Designing a minibinder against the RNA helicase CshA

The starting design is a helical minibinder of 82 residues that rests its second and third helices against CshA, a DEAD-box ATP-dependent RNA helicase from Actinomycetota. The target sequence may represent just one domain of the protein.

Target: MSFKDLGVNAVLTKVLHTSGIEKPFPIQKATLPDAIAGKDILGRGQTGSGKTLAFGLALMTRLAGRTAASMRPLALVLSPTRELAMQISDVIAPLSRSVNLNSQVVAGGLSYSKQIQALKRGVPIVVATPGRLIDLIQKKHIKLDDIEITVLDEADQMADMGFLPDVKRILD

Starting design: MSLEEIISELKKLRSEVEKLLKEEPNEEDAEKVNYAMTKLVVYPAEFAEMEDELSEEDIEKFEEAQKKLGEKVNEYQEKYEQ

In silico complex, binder last:
């Protein structure tokens, strides 16, 4: 069963092939159909690299050909730390470029002004830590009204770090 | 990362997958191979950022390392599915 058979966008399947990736592992097979069909993606427990590739492919397939209005992304990936958000972005960014989409990391410890500028230009996909995202929402640099897809990465870790109130506020 | 570091990482990941191929596939080891698979997506993007530093020899070295890792990842995936 190929990535194409699982519903992955044809441009993305070609990128995977060119990268040396021929066939999905069981974790992609288990994740991609529901994720592409429009279900929320919840990364409970240990989210491994296989799930990261799966939800990246799902996001890009669902959003291919879309554009985002200024400050109104279409998809949100929540992650507990800057380092994890950047790891996710490393996978997501090249995939997004292949289908003419952009992504932006929103996390503390990274340039505040660059994040605001990117959001203002319209970015379909935001990979964020809860604290910085809430700050930007409060200062009206981002609105979540157009979010169609939410991914919670490492949800157990976010709970352990005390981010559940913040995550609840973001998802409201 | 430098190009030398990227190539070294691709070779290290290939060696790890080769070791895993000697054993019965399992879910924990498959996740390690999935990690290597994500690097097949990540490292070409980092390689492209080095535009001004690339020689034809460096390009060939990267492409060889990329191809060899990809072959082992695909071999593991096929074995795991059996």
């Amino acid at each position: 069963m190929s990535f194409k058979d699982l519903g992955v966008n044809a441009v993305l399947t070609k990128v995977l092939h060119t990268s040396g990736i021929e066939k999905p592992f069981p974790i992609q097979k288990a994740t991609l159909p529901d994720a592409i069909a429009g279900k929320d993606i919840l990364g409970r427990g240990q989210t491994g690299s296989g799930k990261t590739l799966a939800f990246g492919l799902a996001l890009m397939t669902r959003l291919a050909g879309r554009t985002a209005a200024s400050m109104r992304p279409l998809a949100l990936v929540l992650s507990p730390t800057r380092e994890l958000a950047m790891q996710i972005s490393d996978v997501i960014a090249p995939l997004s470029r292949s289908v003419n989409l952009n992504s932006q990391v929103v996390a503390g410890g990274l340039s505040y002004s660059k994040q605001i500028q990117a959001l203002k230009r319209g970015v379909p996909i935001v990979v964020a830590t809860p604290g910085r995202l809430i700050d930007l929402i409060q200062k009206k640099h981002i609105k979540l009204d157009d979010i169609e897809i939410t991914v919670l990465d490492e949800a157990d870790q976010m709970a352990d770090m005390g981010f559940l109130p913040d995550v609840k506020r973001i998802l409201d | 990362m430098s190009l030398e570091e990227i190539i070294s990482e691709l070779k290290k990941l290939r060696s790890e997958v080769e070791k895993l191929l000697k054993e019965e596939p399992n879910e924990e080891d498959a996740e390690k191979v999935n990690y290597a698979m994500t690097k097949l997506v990540v490292y070409p993007a980092e390689f492209a950022e080095m535009e001004d530093e690339l020689s034809e020899e460096d390009i060939e070295k990267f492409e060889e390392a990329q191809k060899k890792l990809g072959e082992k990842v695909n071999e593991y995936q096929e074995k795991y599915e059996q």

The binder's second helix runs from the target's Ser49 and Gly50, across Phe25, Ile21 and Leu53, to the helix bearing Val91, Pro94 and Leu95. Its third helix follows the target from Ser19 to Pro26, making hydrogen bonds to exposed backbone.

All structures and outcomes here come from computation, and no affinity has been measured. Each variant is built on the reference, the best design so far, and compared with it. Mutations are always in the binder.

The first variant combines Tyr35→Arg and Leu40→Met, and predicted binding is reduced. Tyr35 lay against the target's Ser49, whereas arginine only grazes that area. Methionine keeps leucine's contact with the target's Ile21 and adds Gly20. The binder's Glu31 also loses its hydrogen bond to the Ser49 backbone. Both new side chains are more flexible, which may be a cost.

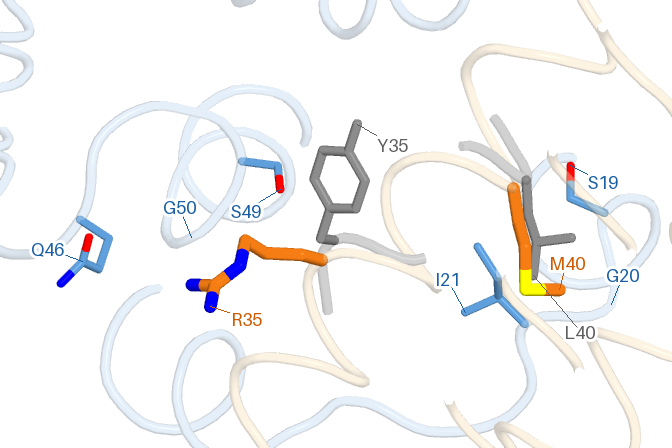
Leu40→Met and Tyr35→Arg near the target's Ile21 and Ser49, with old side chains in gray, new ones in orange and target residues in blue. Only one of the repeated predictions is pictured each time, with dashes for its possible hydrogen bonds; the discussion ignores those that don't recur across predictions.

With Leu40→Arg and Val41→Ala, predicted affinity is far lower, and the binder cannot be placed reliably. Leu40 covered the target's Ile21, and Val41 met its Pro94 and Leu95. Adding a charge while trimming a neighbor plausibly spoils this hydrophobic patch.

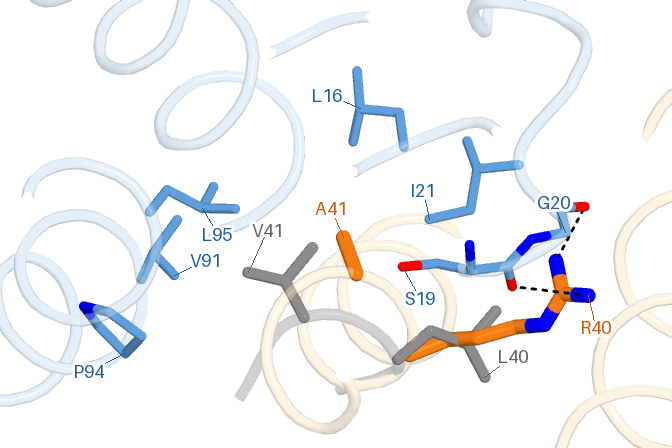
Val41→Ala and Leu40→Arg with the target's Ile21, Pro94 and Leu95.

Asn74→Asp together with Tyr80→Phe lowers predicted affinity. Aspartate stays against the target's Glu22 but cannot donate asparagine's hydrogen bonds, and the links to the Gly20 and Glu22 backbone disappear. Phenylalanine keeps tyrosine's contact with the target's Pro26. The visible loss is at position 74, although the pairing leaves the cause open.

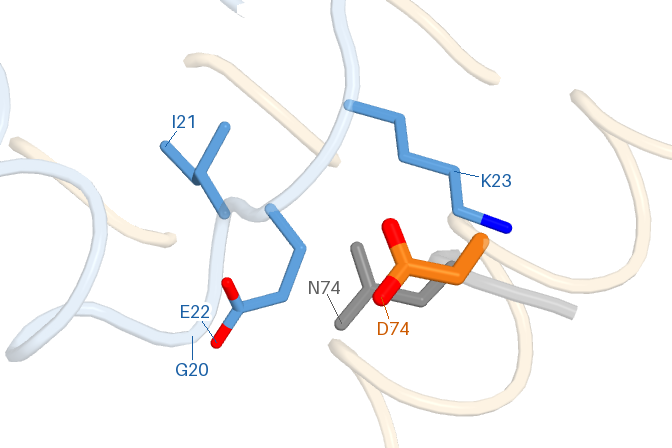
Asn74→Asp beside the target's Gly20 and Glu22.

Predicted binding falls sharply with Glu31→Leu and Tyr76→Val. Leucine touches the target's Gln46 and Ser49 but gives up glutamate's hydrogen bonds to the Ser49 and Gly50 backbone. Valine no longer reaches the target's Phe25, where Tyr76 sat. The binder's Tyr80 picks up contact with that ring, apparently without making up the difference.

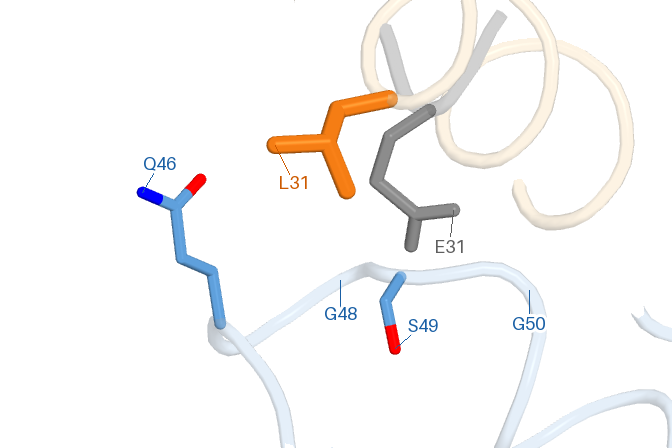
Glu31→Leu near the target's Gln46, Ser49 and Gly50.

Glu31→Lys paired with Leu40→Gln gives much lower predicted affinity and no dependable model of the complex. Lysine cannot accept the backbone hydrogen bonds that glutamate did, and glutamine puts a polar group where leucine met the target's Ile21. Either could contribute.

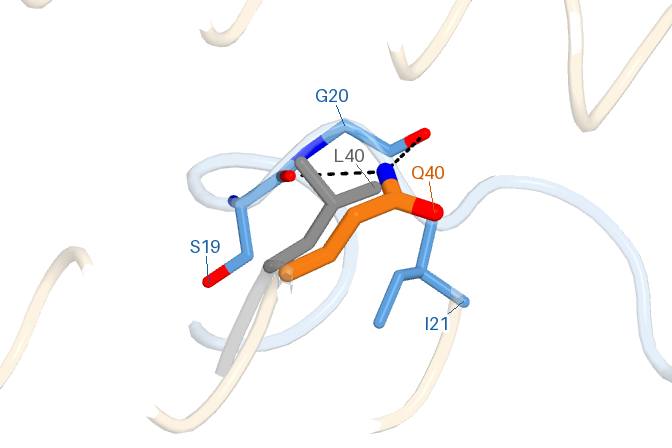
Leu40→Gln beside the target's Ser19, Gly20 and Ile21.

The next variant carries Asn26→Ser, Ala30→Met, Asn74→Arg and Gln77→Glu, and predicted binding is greatly reduced. Its position on the target is uncertain, so only the old contacts offer clues. Asn26 had no lasting contact, Ala30 sat against the target's Phe25, and Asn74 and Gln77 bonded to the backbone of the same loop. Crowding by methionine or the loss of glutamine's hydrogen bond donor might be involved.

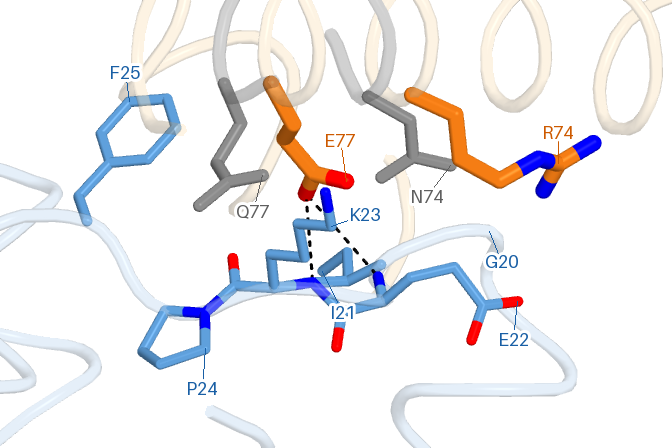
Gln77→Glu and Asn74→Arg along the target's loop from Gly20 to Phe25.

For Asn34→Asp, Leu40→Phe, Ala45→Asp and Gln77→Leu, predicted affinity is far lower, with no trustworthy binding arrangement. Asn34 hydrogen-bonded to the target's Gln28, Leu40 touched Ile21, Ala45 touched Pro94, and Gln77 bonded to the Pro24 backbone. The new aspartates would put charges beside the target's nonpolar Phe25 and Pro94, one possible problem among several.

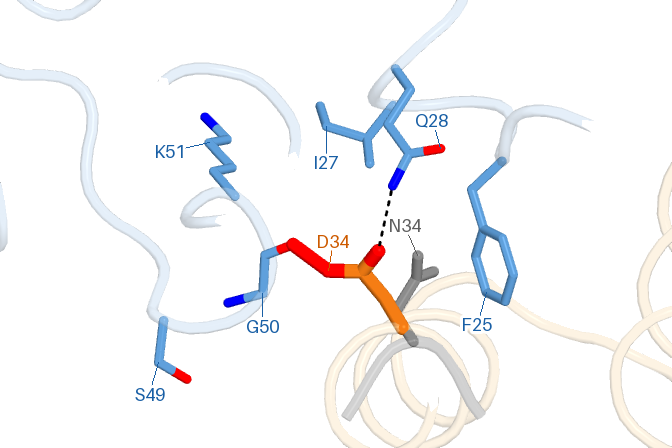
Asn34→Asp among the target's Phe25, Gln28 and Gly50.

Asn74→Ser with Tyr80→Arg leaves predicted binding essentially unchanged. Serine keeps the hydrogen bond to the target's Gly20 backbone but not the one to Glu22, and arginine gives up tyrosine's contact with Pro26. New hydrogen bonds from the binder's Glu31 and Thr38 to the target's Ser49 may compensate. The starting design remains the reference.

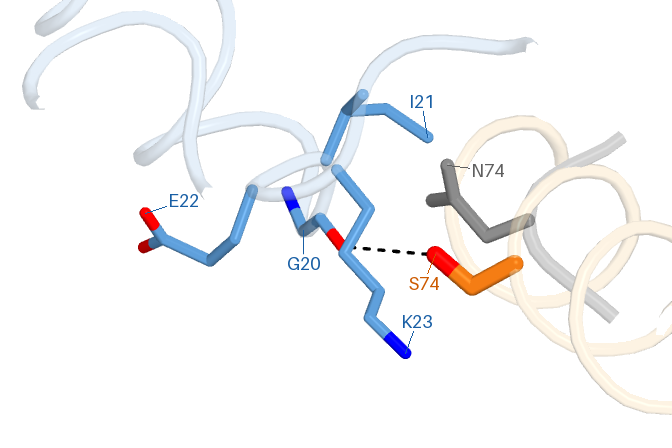
Asn74→Ser beside the target's Gly20 and Glu22.

With Asn34→Met and Pro44→Phe, predicted binding is improved. Methionine gives up the hydrogen bond to the target's Gln28, keeps Phe25 and Gly50, and adds Ile27. Proline made no lasting contact, whereas phenylalanine lies across the target's Val15, Thr18 and Ser19. Both mutations extend nonpolar contact, and removing a proline may also steady the helix. The gain comes even though the binder's Glu31 loses its bond to the target's Ser49 backbone. This variant becomes the reference.

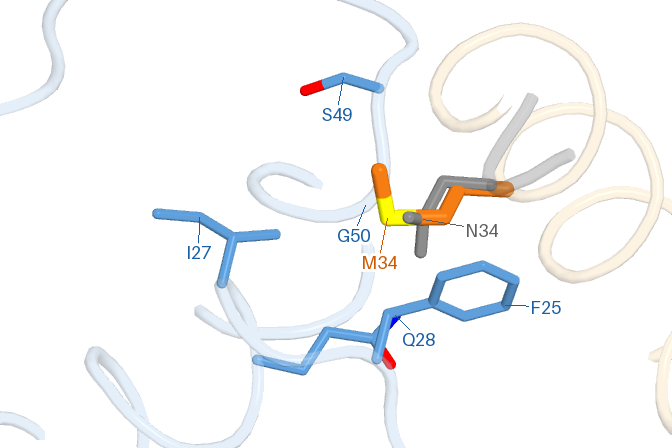
Asn34→Met with the target's Phe25, Ile27, Gln28 and Gly50.

Met37→Asp and Glu78→Trp bring a large drop in predicted affinity. Met37 reached among the target's Phe3, Ile21, Phe25, Gln28 and Leu53, and aspartate retains only Ile21. Tryptophan makes no persistent contact, removing both a salt bridge to the target's Lys23 and a likely repulsion from Glu22. A short, charged side chain in a largely hydrophobic pocket is the more obvious suspect.

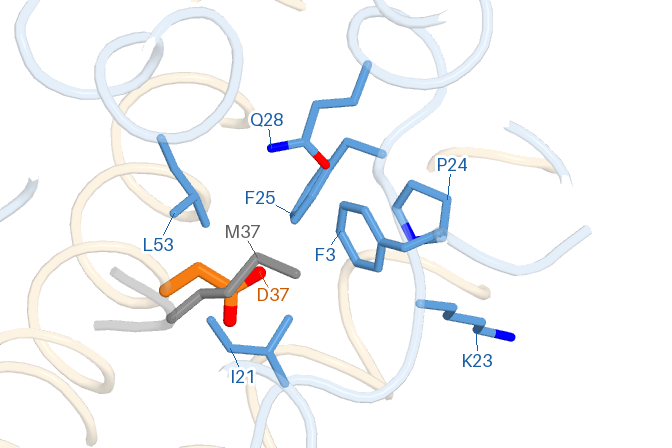
Met37→Asp at the pocket formed by the target's Phe3, Ile21, Phe25 and Leu53.

Predicted binding is also strongly reduced by Met37→Val with Leu40→His. Histidine keeps the target's Ile21 and adds a hydrogen bond to the Ser19 backbone. Valine, like aspartate, reaches only Ile21, and the binder's Tyr76 loses the target's Phe25. Since valine is nonpolar, this suggests that position 37 needs reach, though histidine may share responsibility.

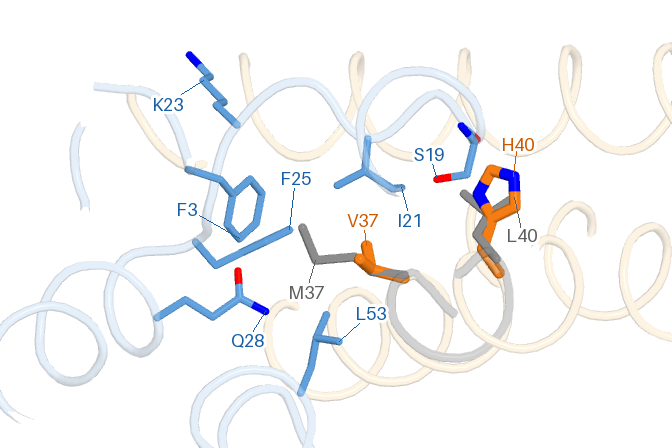
Met37→Val and Leu40→His with the target's Ser19, Ile21, Phe25 and Leu53.

Phe44→His with Asn74→Gly makes little difference to predicted affinity, and the reference stays. Histidine still covers the target's Thr18 and Ser19, though it loses Val15. Glycine drops asparagine's hydrogen bonds to the target's Gly20 and Glu22. Those bonds therefore look dispensable, which weakens them as an explanation for the earlier Asn74→Asp result.

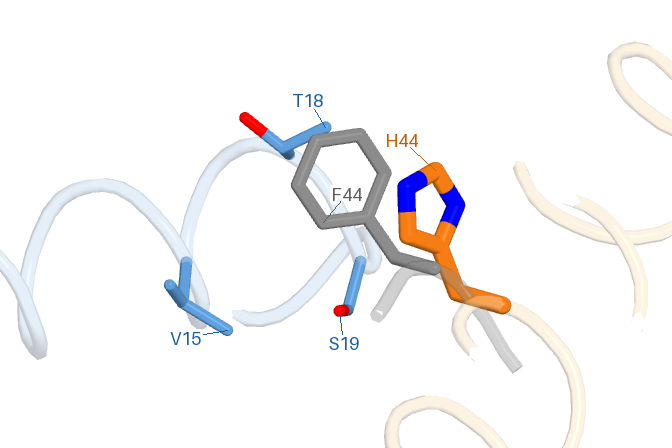
Phe44→His against the target's Val15, Thr18 and Ser19.

Combining Tyr35→Asn, Glu49→Val, Gln66→Leu and Glu81→Ala reduces predicted binding. Asn35 gains a hydrogen bond to the target's Ser49, where tyrosine only brushed Gly48. Val49 and Ala81 lose touch with the target, ending salt bridges to its Arg97 and Lys29. Leu66 stays against the target's Ser19 but cannot bond to the Thr18 backbone, and the binder's Phe44 loses both those residues. The cost may be spread across several sites.

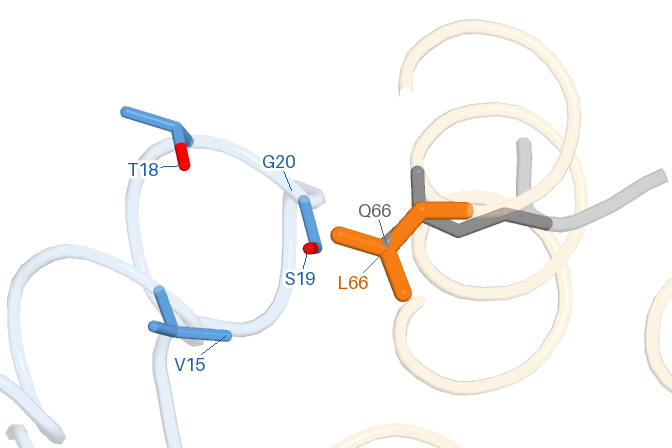
Gln66→Leu near the target's Thr18 and Ser19.

Predicted affinity is higher with Val33→Ala and Asn74→Glu. Alanine still touches the target's Phe25, while glutamate keeps none of asparagine's contacts. The gains appear elsewhere: the binder's Val41 meets the target's Ile21 and Leu95, and Gln66 bonds to the Ser19 backbone. Both new residues favor helices, and the smaller alanine may let the binder settle closer, but their own contacts do not explain the result. Both mutations pass into the new reference.

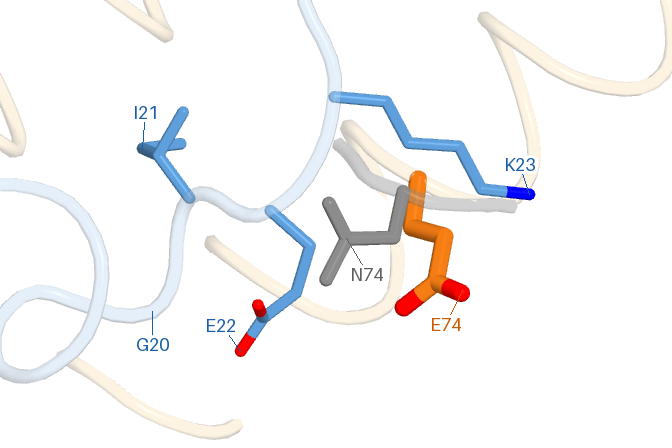
Asn74→Glu beside the target's loop from Gly20 to Lys23.

Met37→Gln and Lys67→Arg leave predicted binding about where it was, so neither is kept. Position 67 stays clear of the target with either residue. Glutamine loses the target's Phe3 but retains Ile21, Phe25 and Leu53, adding hydrogen bonds to Gln28 and the Lys23 backbone. Set beside aspartate and valine, this suggests that the pocket accepts a long, uncharged side chain, even a polar one if its tip finds partners.

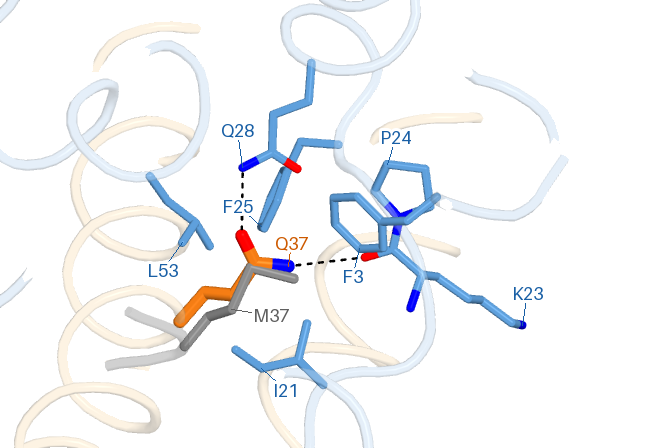
Met37→Gln among the target's Ile21, Lys23, Phe25, Gln28 and Leu53.

Val42→Ala, Glu49→His, Gly70→Ala and Glu81→Asn together raise predicted affinity. Ala42 keeps valine's contact with the target's Val91. His49 trades the salt bridge to the target's Arg97 for contact with Arg97 and Pro94, plus a hydrogen bond to the Pro94 backbone. Ala70 rests on the target's Gly20, which glycine hardly reached. Asn81 loses the salt bridge to the target's Lys29 and only skims Pro26. The binder's Ala45 also gains the target's Leu95. A closer fit seems to outweigh the lost charge pairs, though no single mutation can be credited. This becomes the reference.

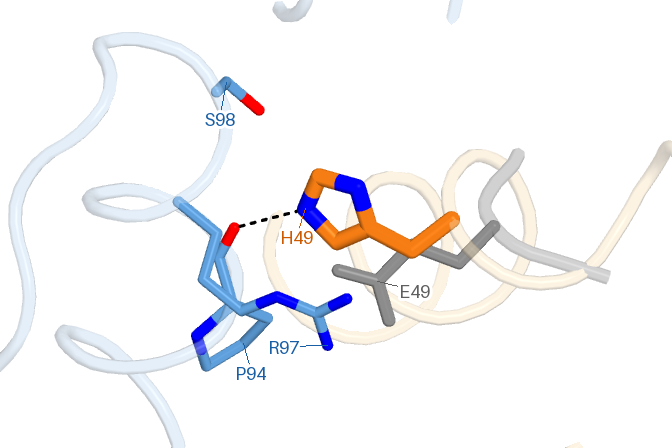
Glu49→His with the target's Pro94, Arg97 and Ser98.

With Ala42→Leu and Ala45→Gly, predicted binding is much reduced. Leucine meets the target's Asp90 instead of Val91, while glycine loses Leu95 and scarcely reaches Pro94. The binder's Val41 also loses the target's Leu16 and Ile21, and Thr38 loses Leu53. The larger leucine may prop the helix away, and glycine both removes a well-placed methyl group and tends to loosen helices.

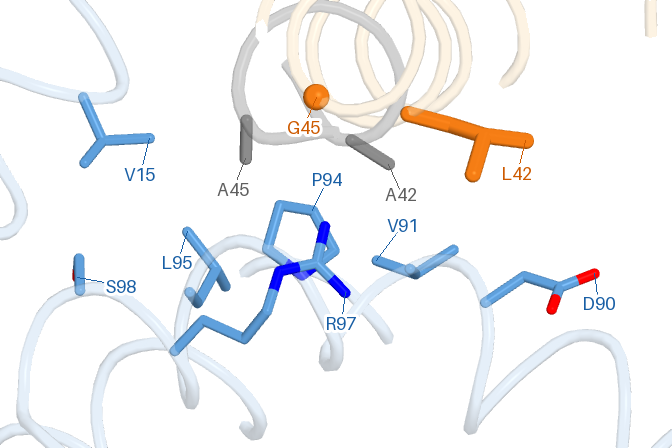
Ala45→Gly and Ala42→Leu facing the target's Asp90, Val91, Pro94 and Leu95.

Glu31→Met with Tyr76→Asp yields lower predicted affinity. In this reference Glu31 makes only faint contact near the target's Ser49, and methionine does much the same. Aspartate loses tyrosine's contact with the target's Phe25. As with valine at position 76, the missing ring contact is a plausible cause, though both variants also change Glu31.

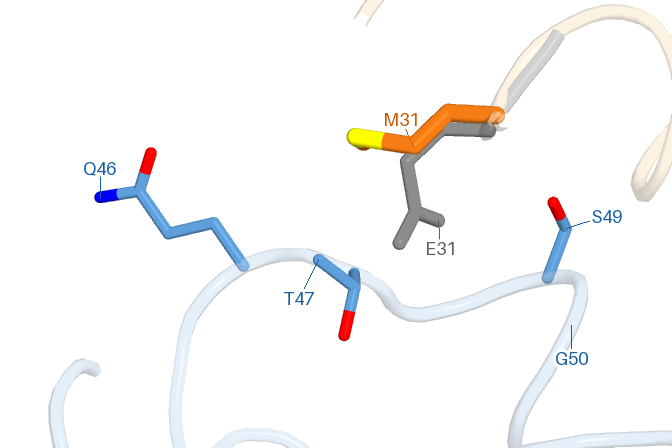
Glu31→Met near the target's Gln46, Ser49 and Gly50.

The best design overall carries Val33→Ala, Asn34→Met, Val42→Ala, Pro44→Phe, Glu49→His, Gly70→Ala, Asn74→Glu and Glu81→Asn. Its predicted binding is far better than that of the starting design, and its interface is modelled with confidence.

Final design: MSLEEIISELKKLRSEVEKLLKEEPNEEDAEKAMYAMTKLVAYFAEFAHMEDELSEEDIEKFEEAQKKLAEKVEEYQEKYNQ

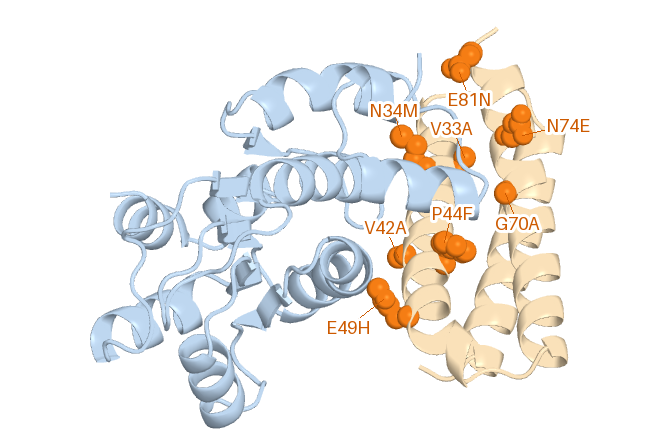
The final complex, with the target in pale blue, the binder in pale orange and the side chains that differ from the start as orange spheres.

The predictions favor a binder whose second helix fits closely over the target's hydrophobic surface, although each preference is inferred from mutations made in groups. Position 37 needs a long, uncharged side chain, methionine or glutamine, to reach the target's Ile21, Phe25 and Leu53. Met34 suits the target's Phe25 and Ile27, and Leu40 and Val41 cover its Ile21 region. Every variant replacing Leu40 fares worse. A ring at position 44, phenylalanine or histidine, fits over the target's Thr18 and Ser19. Alanine suits the close approaches at positions 33, 42, 45 and 70, while His49 extends the interface to the target's Pro94 and Arg97.

On the third helix, the predictions favor keeping Tyr76 against the target's Phe25, with Gln66 and Gln77 donating hydrogen bonds to exposed target backbone. The hydrogen bonds from position 74 and the salt bridges from positions 49 and 81 appear optional. The changes to avoid are short side chains at 37 or 76, added bulk at 42, glycine at 45, and new charges against the hydrophobic patch at 34, 37, 40 or 45.